# Side-chain changes in a nanobody against TDP-4-oxo-6-deoxy-alpha-D-glucose-3,4-oxoisomerase

A β-strand lysine, set between a glutamate and a tyrosine, is the most distinctive residue of the site considered here on the bacterial TDP-4-oxo-6-deoxy-alpha-D-glucose-3,4-oxoisomerase. All structures and binding effects below were computed, and none was measured.

Target sequence: MTKIINLPKITDPRGNLTFLQYPNQIPFEIERTFWTYDVPGGEIRGGHAYHKQEEIIIALSGSFDVVITNLDGSVEKYSLNRSYYGLYLPAKTWRHIENFSTNSLALHISSDAFSKDDYIRDFEYLKKLSNE

Starting nanobody (VHH): QVQLQESGGGLVQAGGSLRLSCAASGTTVSDNYSGWYRQAPGKEREFVATIYSSGGTLYADSVKGRFTISRDNAKNTVYLQMNSLKPEDTAVYYCAVYVVRRGGGRSVTRYWGQGTQVTVSS

Backbone model:
């Protein structure tokens, strides 16, 4: 189930620290990280799901909206605007990301190494897989 | 108070066209996501189309190429243009708007209109 994961925040007058580690904060071992930056105004990223990959998305700076489309067509929106919480996305979750603020830094933490074959880029195909 | 009012339904011959409208009050369609659903007698309500705040769209396979969702932000109204209508399209059509509140975690409220009947005769 897609959900917000609150991360530990250690408050300090000299600057705060946030961390995450398996299994304390996330339900998968980390295999890969990647990040999106310098997103032009009005651009949309994503528009896919994954067969196996689970991930956490964190706004390390700036803000953006992660939009989930469920198989029945219903929509959920998660606005990420702080670095001390993230969004957990399980496998087979259709998402796109929009509304990036200037100089946003979107960190992705993944359960799997990169694989082109893990991408699902057709929503109707995702619906078909889930009915089988 | 979010309210949605559908209009434009009616009786039409197979192969014909209708345009449904969903006028919204109490929320702004451009800031949210909107969709159309339909429910035939004795069946569950099913997804037809979604329009995202970005303007991107998604359609059920059964209506792709025949139906077009759009909106007019100045009129705060969502439309469904239905072409090449078939008897199988006969249903009550419902407008939906999805409102997500920021802060405090996930909050999703889906609002429904009252529905408008579309009947396609052979």
């Amino acid at each position: 189930m897609t959900k917000i994961i609150n991360l530990p925040k250690i408050t300090d007058p000299r600057g705060n620290l946030t961390f995450l580690q398996y299994p304390n904060q996330i339900p998968f071992e980390i295999e890969r990280t990647f990040w999106t930056y310098d997103v032009p105004g009005g651009e949309i990223r994503g528009g896919h799901a994954y067969h196996k990959q689970e991930e956490i998305i964190i706004a390390l700076s700036g803000s953006f909206d992660v939009v989930i489309t469920n198989l029945d067509g219903s929509v959920e929106k998660y606005s990420l605007n702080r670095s001390y919480y993230g969004l957990y996305l399980p496998a087979k979750t259709w998402r796109h990301i929009e509304n990036f603020s200037t100089n946003s830094l979107a960190l992705h933490i993944s359960s799997d190494a990169f694989s082109k074959d893990d991408y699902i880029r057709d929503f109707e195909y995702l619906k078909k897989l889930s009915n089988e | 108070q979010v309210q949605l009012q559908e209009s434009g339904g009616g009786l039409v011959q197979a192969g014909g066209s209708l345009r449904l409208s969903c006028a919204a009050s109490g929320t702004t369609v451009s800031d949210n996501y909107s969709g159309w659903y339909r429910q035939a007698p004795g069946k569950e309500r099913e997804f037809v189309a979604t329009i995202y705040s970005s303007g991107g769209t998604l359609y059920a396979d059964s209506v792709k190429g025949r139906f077009t969702i759009s909106r007019d932000n100045a009129k705060n109204t969502v439309y469904l243009q239905m072409n090449s209508l078939k008897p199988e399209d006969t249903a009550v059509y419902y407008c939906a708007v999805y409102v997500v509140r920021r802060g405090g975690g996930r909050s999703v409220t889906r609002y429904w209109g009252q529905g408008t009947q579309v009947t396609v005769s052979s």

Residues were numbered sequentially along each chain, without an antibody numbering scheme, and all changes were made in the binder. Each candidate was built from, and compared with, the incumbent, the best design up to that point. The first incumbent was the starting nanobody, which could not be placed reliably on the target.

## Y33R + R102K + V108I

Y33R in CDR1, with R102K and V108I in CDR3, was expected to hurt. The candidate traded an aromatic ring for a positive charge and made two conservative exchanges. Neither design had a dependable binding mode, so contacts could not explain the decline.

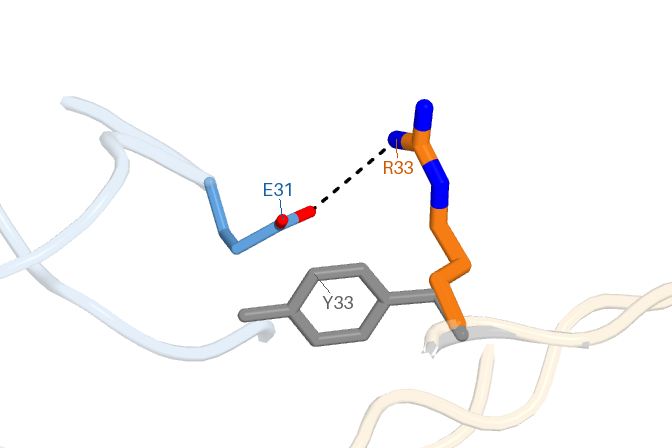
Y33R near target Glu31, with the old binder laid onto the new pose, the old side chain in gray, the new one in orange and target residues in blue. Each close-up shows one of several predicted models, with close polar atoms joined by dashes; a bond that most other predictions lack is treated as absent in the text.

## L58S

The CDR2 change L58S was also expected to hurt. A small hydroxyl replaced a hydrophobic side chain, but with the placement uncertain both before and after, no lost contact could be identified. The starting design remained the incumbent.

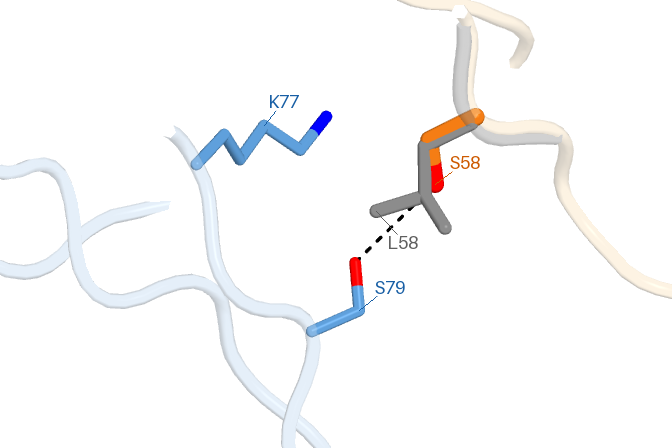
L58S with target Lys77 and Ser79, the old binder laid onto the new pose.

## G104I + S107N

Together, G104I and S107N in CDR3 were expected to help, and this candidate became the incumbent. A defined complex now emerged. Binder Ile104 rested against target Ile4 and Tyr85, while binder Asn107 lay along target Lys77 and formed a main-chain hydrogen bond with it.

Replacing glycine may have both stiffened the loop and supplied surface for a hydrophobic patch. The bond to Lys77 used backbone atoms, so it did not by itself show a need for asparagine. The two contributions could not be separated.

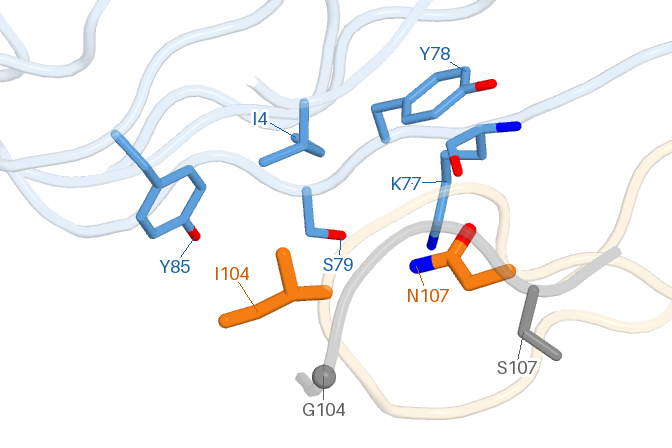
S107N and G104I with target Ile4, Lys77, Tyr78, Ser79 and Tyr85.

## Y33E + T50F

Pairing Y33E with T50F in CDR2 was expected to hurt greatly, and the defined complex was lost. In the incumbent, binder Tyr33 covered target Val67, Val75 and Lys77 and hydrogen-bonded to target Glu98. Glutamate would remove that cover and bring negative charge toward Glu98. Binder Thr50 only grazed target Gly73 and Val75, but the gap may have been too small for a phenyl ring.

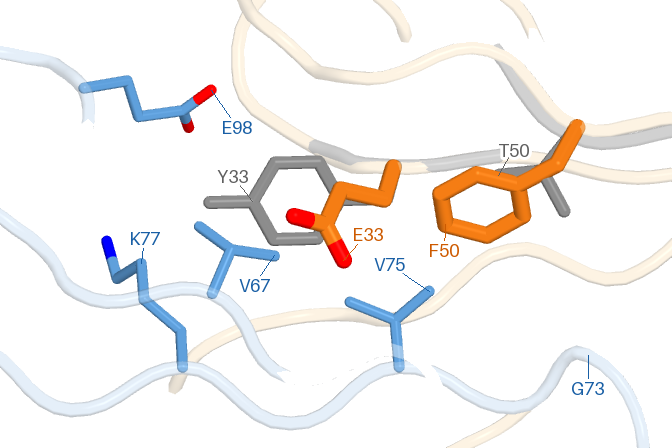
Y33E and T50F laid onto the earlier pose, with target Val67, Gly73, Val75, Lys77 and Glu98.

## Y52L + Y98L + R110S

A large setback followed from Y52L in CDR2 with Y98L and R110S in CDR3: the set was expected to hurt and gave no reliable placement. Binder Tyr52 had contacted target Val67, Val75 and His96 and hydrogen-bonded to target Thr69. Binder Tyr98 had leaned on target Ser74 and Val75. Leucine retained hydrophobicity but lacked the flat ring and hydroxyl. Those losses seemed likelier causes than shortening binder Arg110, which merely brushed target Asp72 and Ser74.

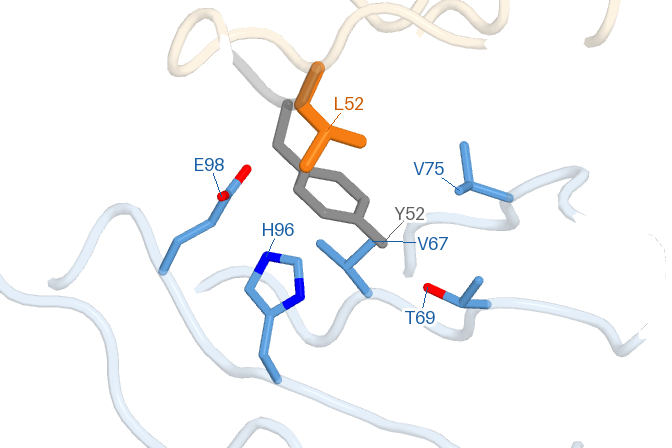
Y52L with target Val67, Thr69, Val75, His96 and Glu98.

## S53R + R106P + V108I

S53R in CDR2, combined with R106P and V108I in CDR3, was expected to help, and all three were carried forward. Binder Ser53 had hydrogen-bonded to target Glu98. Arginine instead made salt bridges with target Asp65 and Glu98, although it came close to the like charge of target Lys77.

Binder Pro106 kept its predecessor's contact with target Tyr78 but not with Glu76. Binder Ile108 settled against target Glu76 and Lys77, which valine had scarcely reached. Elsewhere, binder Ile104 gained a main-chain bond to target Ser79, binder Asn107 added hydrogen bonds to target Lys77 and Ser79, and binder Tyr52 left target Val67. CDR3 appeared better aligned with the target strand, but no single change could be credited.

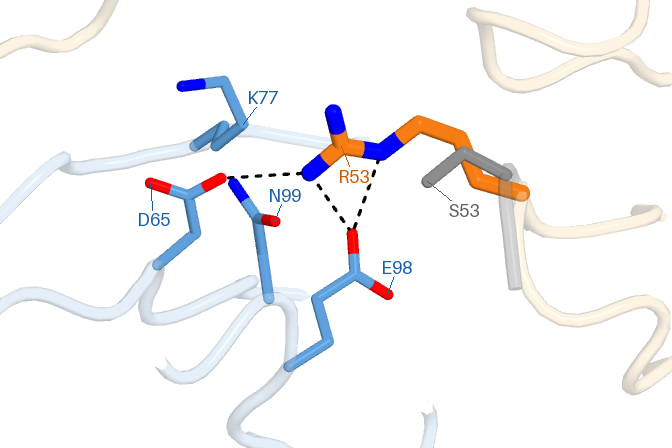
S53R with target Asp65, Lys77, Glu98 and Asn99.

## Y33M + T50W + G105R

The combination Y33M + T50W + G105R was expected to hurt severely, leaving the binding mode unresolved. Methionine could offer hydrophobic surface to target Val67 and Val75 but could not reproduce the hydrogen bond from binder Tyr33 to target Glu98. The other changes put large side chains where there had been only glancing contact: binder Thr50 beside target Gly73 and Val75, and CDR3 Gly105 beside target Lys77 and Tyr78. Crowding or charge repulsion may have contributed.

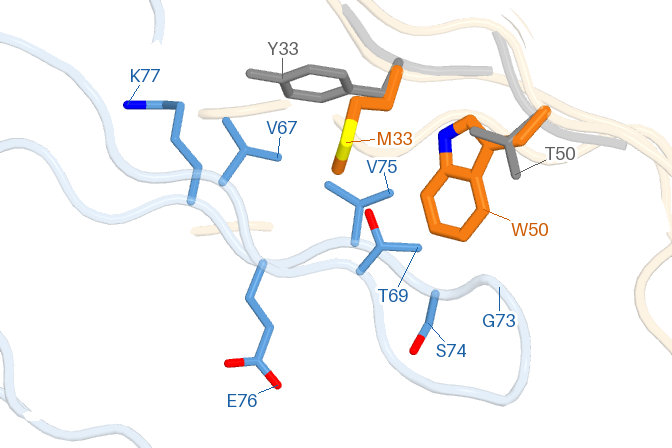
Y33M and T50W laid onto the earlier pose, with target Val67, Thr69 and Gly73 through Lys77.

## Y33D + I104Q

With Y33D + I104Q, the changes were again expected to hurt greatly, and no dependable complex remained. Aspartate was too short to cover the target valines as binder Tyr33 had, and it carried the same charge as target Glu98. Glutamine made binder position 104 more polar beside target Ile4 and Tyr85. This candidate alone could not distinguish the two effects.

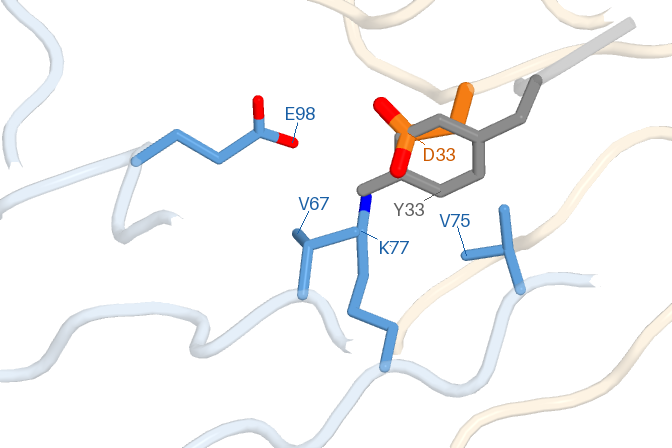
Y33D with target Val67, Val75, Lys77 and Glu98.

## Y33K + Y98S + I104N

Y33K + Y98S + I104N was expected to hurt by a wide margin and could not be positioned with confidence. Lysine at binder position 33 might have complemented target Glu98, but it also neared target Lys77 and offered no ring. Serine removed the binder ring beside target Ser74 and Val75, and asparagine reduced the nonpolar surface facing target Ile4 and Tyr85. Several contact patches were probably weakened at once.

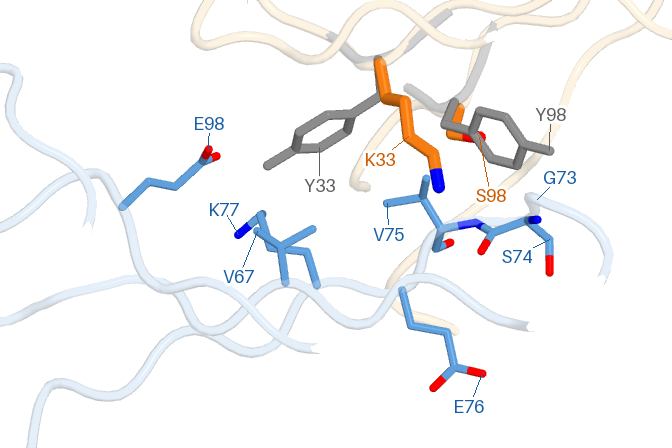
Y33K and Y98S laid onto the earlier pose, with target Val67, Gly73 through Lys77 and Glu98.

## Y98W

On its own, Y98W was expected to hurt greatly. Binder Tyr98 had fitted against target Ser74 and Val75, whereas the tryptophan candidate had no settled placement. Aromatic character was therefore insufficient, and the wider indole probably fitted poorly against the strand.

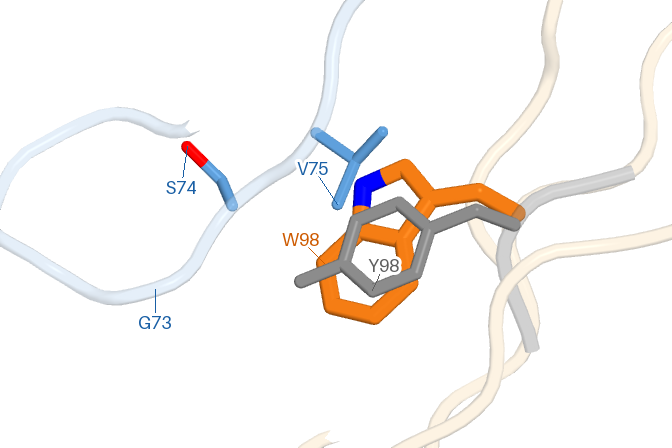
Y98W laid onto the earlier pose, with target Gly73, Ser74 and Val75.

## P106I

The single change P106I was expected to hurt badly. The defined complex disappeared, and with it the contact between binder Pro106 and target Tyr78. Isoleucine was also hydrophobic, so the difference probably lay in shape or loop conformation. Proline was not an absolute requirement, since an earlier incumbent had formed a complex with arginine here.

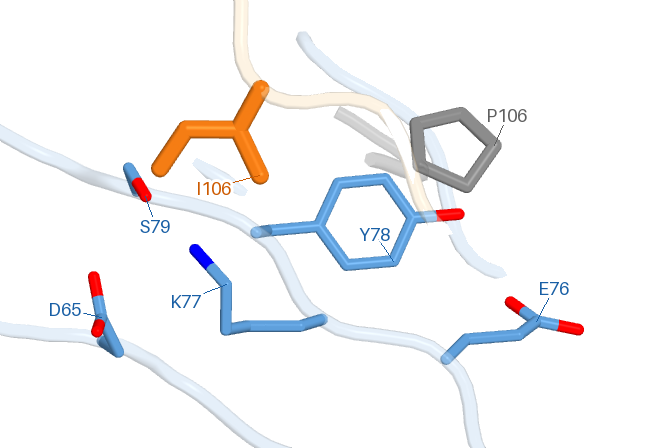
P106I laid onto the earlier pose, with target Asp65 and Glu76 through Ser79.

## N32S + G56S + Y98W

Adding N32S in CDR1 and G56S in CDR2 to Y98W gave a candidate that was still expected to hurt greatly. Neither binder Asn32 nor Gly56 had touched the target consistently, and the serines did not restore a reliable placement. Tryptophan beside target Ser74 and Val75 was enough to account for the result.

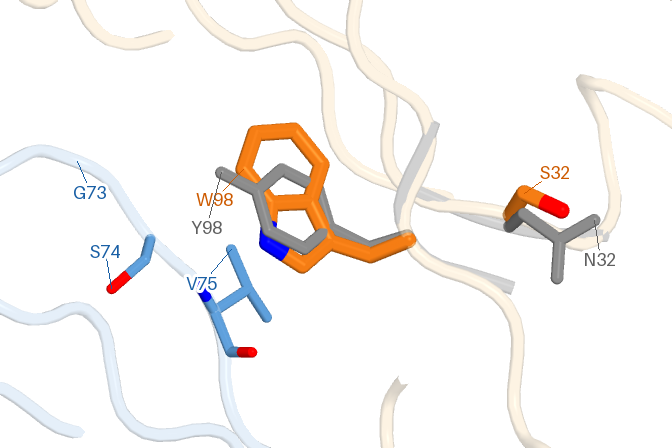
Y98W and N32S laid onto the earlier pose, with target Gly73, Ser74 and Val75.

## Y52N + P106L

Y52N + P106L was expected to hurt sharply, and the binding mode became uncertain. Asparagine probably lacked the reach of binder Tyr52, which had hydrogen-bonded to target Thr69 and rested on target His96. Leucine, like isoleucine before it, replaced the compact proline ring facing target Tyr78 with a branched chain. Either change could have been responsible.

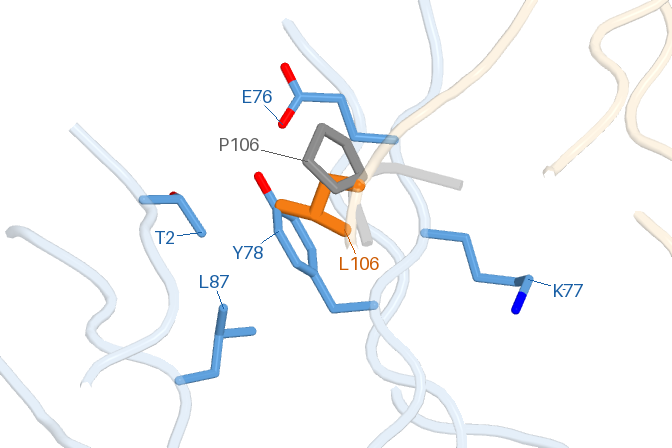
P106L laid onto the earlier pose, with target Thr2, Glu76, Lys77, Tyr78 and Leu87.

## R53S

The reversion R53S was expected to help and produced a new incumbent. Binder position 53 gave up its salt bridges with target Asp65 and Glu98, recovered the serine hydrogen bond to Glu98, and no longer held a positive charge near target Lys77. Binder Tyr98 gained a hydrogen bond to the backbone of target Val75 while leaving Ser74. Binder Tyr37 lost its bond to the backbone of target Asp72, and binder Val100 lost contact with target Lys77.

Repulsion or bulk had apparently outweighed the salt bridges. This also suggested that the earlier gain with S53R had come from the accompanying CDR3 changes.

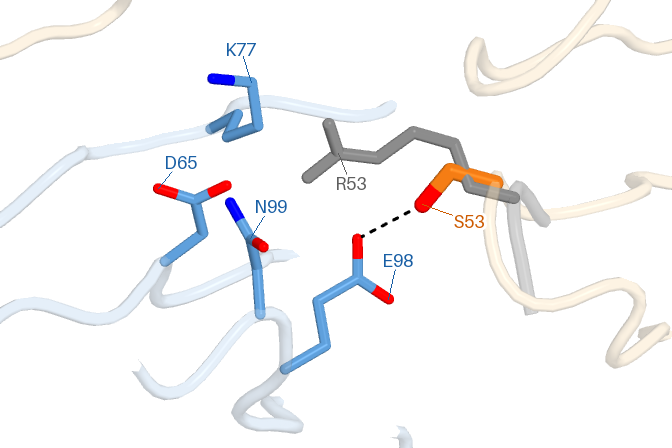
R53S with target Asp65, Lys77, Glu98 and Asn99.

## Y98W with Ser53

In the Ser53 background, Y98W was once more expected to hurt greatly, with no trustworthy complex. Binder Tyr98 had now both contacted target Val75 and hydrogen-bonded to its backbone. Tryptophan lacked the phenolic hydroxyl, which plausibly compounded a poor fit.

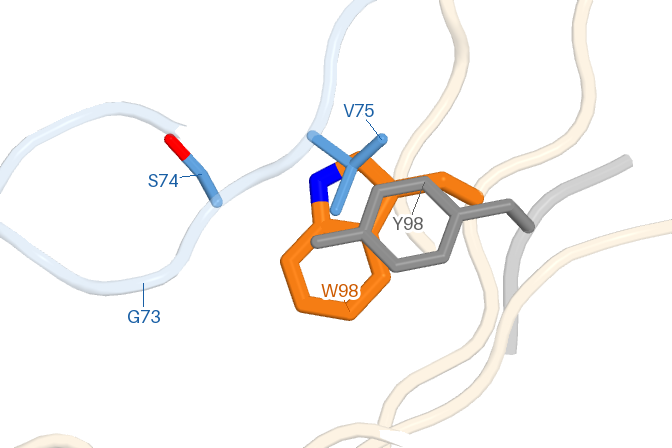
Y98W laid onto the earlier pose, with target Gly73, Ser74 and Val75.

## T50L + S54L + I104N

The CDR2 changes T50L and S54L, together with I104N, were expected to hurt considerably, and the placement was lost. Leucine might have suited target Ile44, which binder Ser54 had touched, but at binder position 50 it added bulk near target Gly73 and Val75. Asparagine may also have been too short and polar to replace binder Ile104 against target Ile4 and Tyr85. The cause was not isolated.

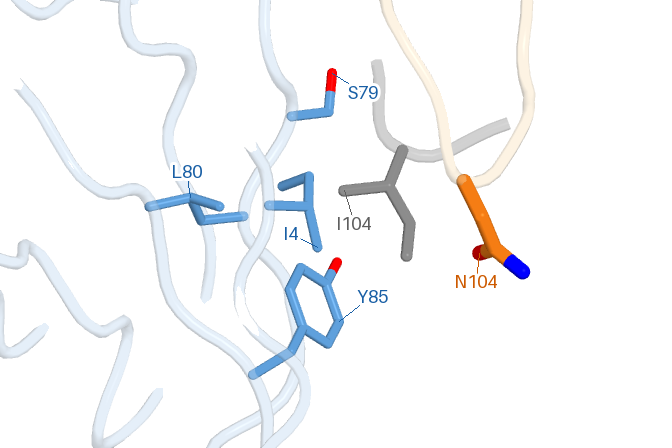
I104N with target Ile4, Ser79, Leu80 and Tyr85.

## S54R + I104Q + I108L

S54R + I104Q + I108L was expected to help, and the candidate replaced the incumbent. Binder Arg54 kept the contact with target Ile44 and reached target Asn99 with a new hydrogen bond. Binder Gln104 preserved both the packing against target Ile4 and Tyr85 and the main-chain bond to target Ser79. Binder Leu108 met target Val75, Glu76 and Lys77, as isoleucine had. Binder Tyr37 and Thr50 gained hydrogen bonds to the backbones of target Asp72 and Gly73, respectively.

The added bonds may explain the gain, although credit could not be divided among the changes. The tolerance of glutamine pointed to Y33D as the likelier problem in Y33D + I104Q.

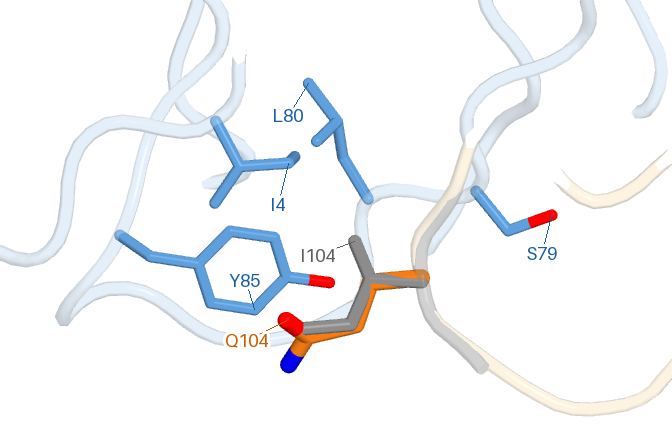
I104Q with target Ile4, Ser79, Leu80 and Tyr85.

## G105L + R110I

The CDR3 pair G105L + R110I was expected to hurt and was not kept. Binder Leu105 lay against target Ile4, Tyr78, Ser79 and Tyr85, where glycine had offered little contact, while binder Ile110 lost arginine's faint contact with target Ser74.

Binder Gln104 lost its main-chain bond to target Ser79, and binder Tyr37 lost its bond to the backbone of target Gly73. Binder Arg54 switched from target Asn99 to the backbone of target Gly42. The extra packing seemed to have come at the cost of CDR3's alignment with the strand.

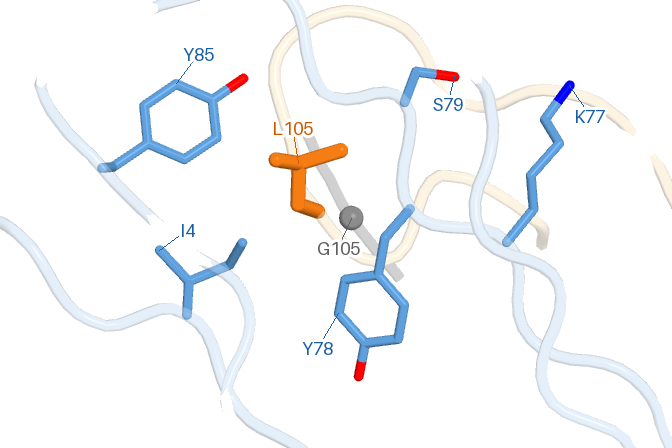
G105L with target Ile4, Lys77, Tyr78, Ser79 and Tyr85.

## Final design and preferences of the site

The best design was the S54R + I104Q + I108L candidate, which differed from the start by S54R + G104Q + R106P + S107N + V108L. It was predicted to bind far better than the starting nanobody, through a confidently modelled interface.

Final sequence: QVQLQESGGGLVQAGGSLRLSCAASGTTVSDNYSGWYRQAPGKEREFVATIYSRGGTLYADSVKGRFTISRDNAKNTVYLQMNSLKPEDTAVYYCAVYVVRRGQGPNLTRYWGQGTQVTVSS

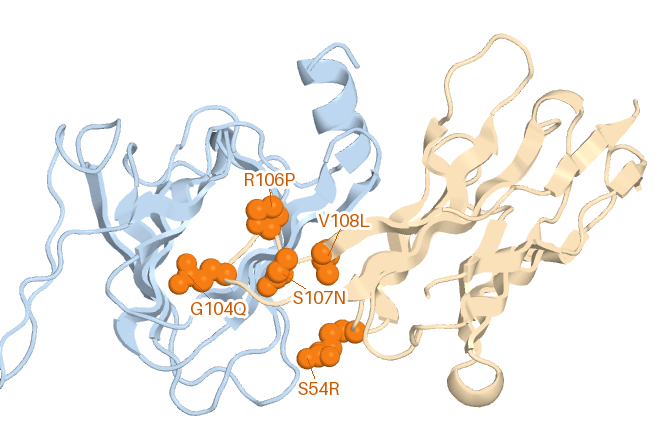
The final complex, with the target in pale blue, the binder in pale orange and side chains that differ from the start as orange spheres.

The predictions favored a binder that followed the target from Asp72 to Ser79 and hydrogen-bonded to its backbone. Binder Tyr37, Thr50 and Tyr98 served the first part of this stretch, while Gln104 and Asn107 paired with target Ser79 and Lys77. Position 104 accepted isoleucine or glutamine against target Ile4 and Tyr85. The preferred loop also had glycine at 105, proline at 106 beside target Tyr78, and leucine or isoleucine at 108.

Tyrosines at binder positions 33, 52 and 98 suited the surface around target Val67 and Val75, combining flat packing with hydrogen bonds to target Glu98, Thr69 and the Val75 backbone, respectively. In CDR2, serine was preferred at 53, and arginine at 54 could span target Ile44 and Asn99. Binder Phe47 and Leu58 added contacts with target Asp72–Gly73 and Phe123, respectively, while binder Asp61 remained close to the like charge of target Glu124.

Single changes argued against tryptophan at binder position 98, isoleucine at 106, arginine at 53 and, before any complex was defined, serine at 58. Combined changes argued, less conclusively, against replacing binder Tyr33 or Tyr52, enlarging Thr50 or Gly105, and placing asparagine at 104. Overall, the predictions favored close fit and preserved backbone hydrogen bonds over additional bulk or salt bridges.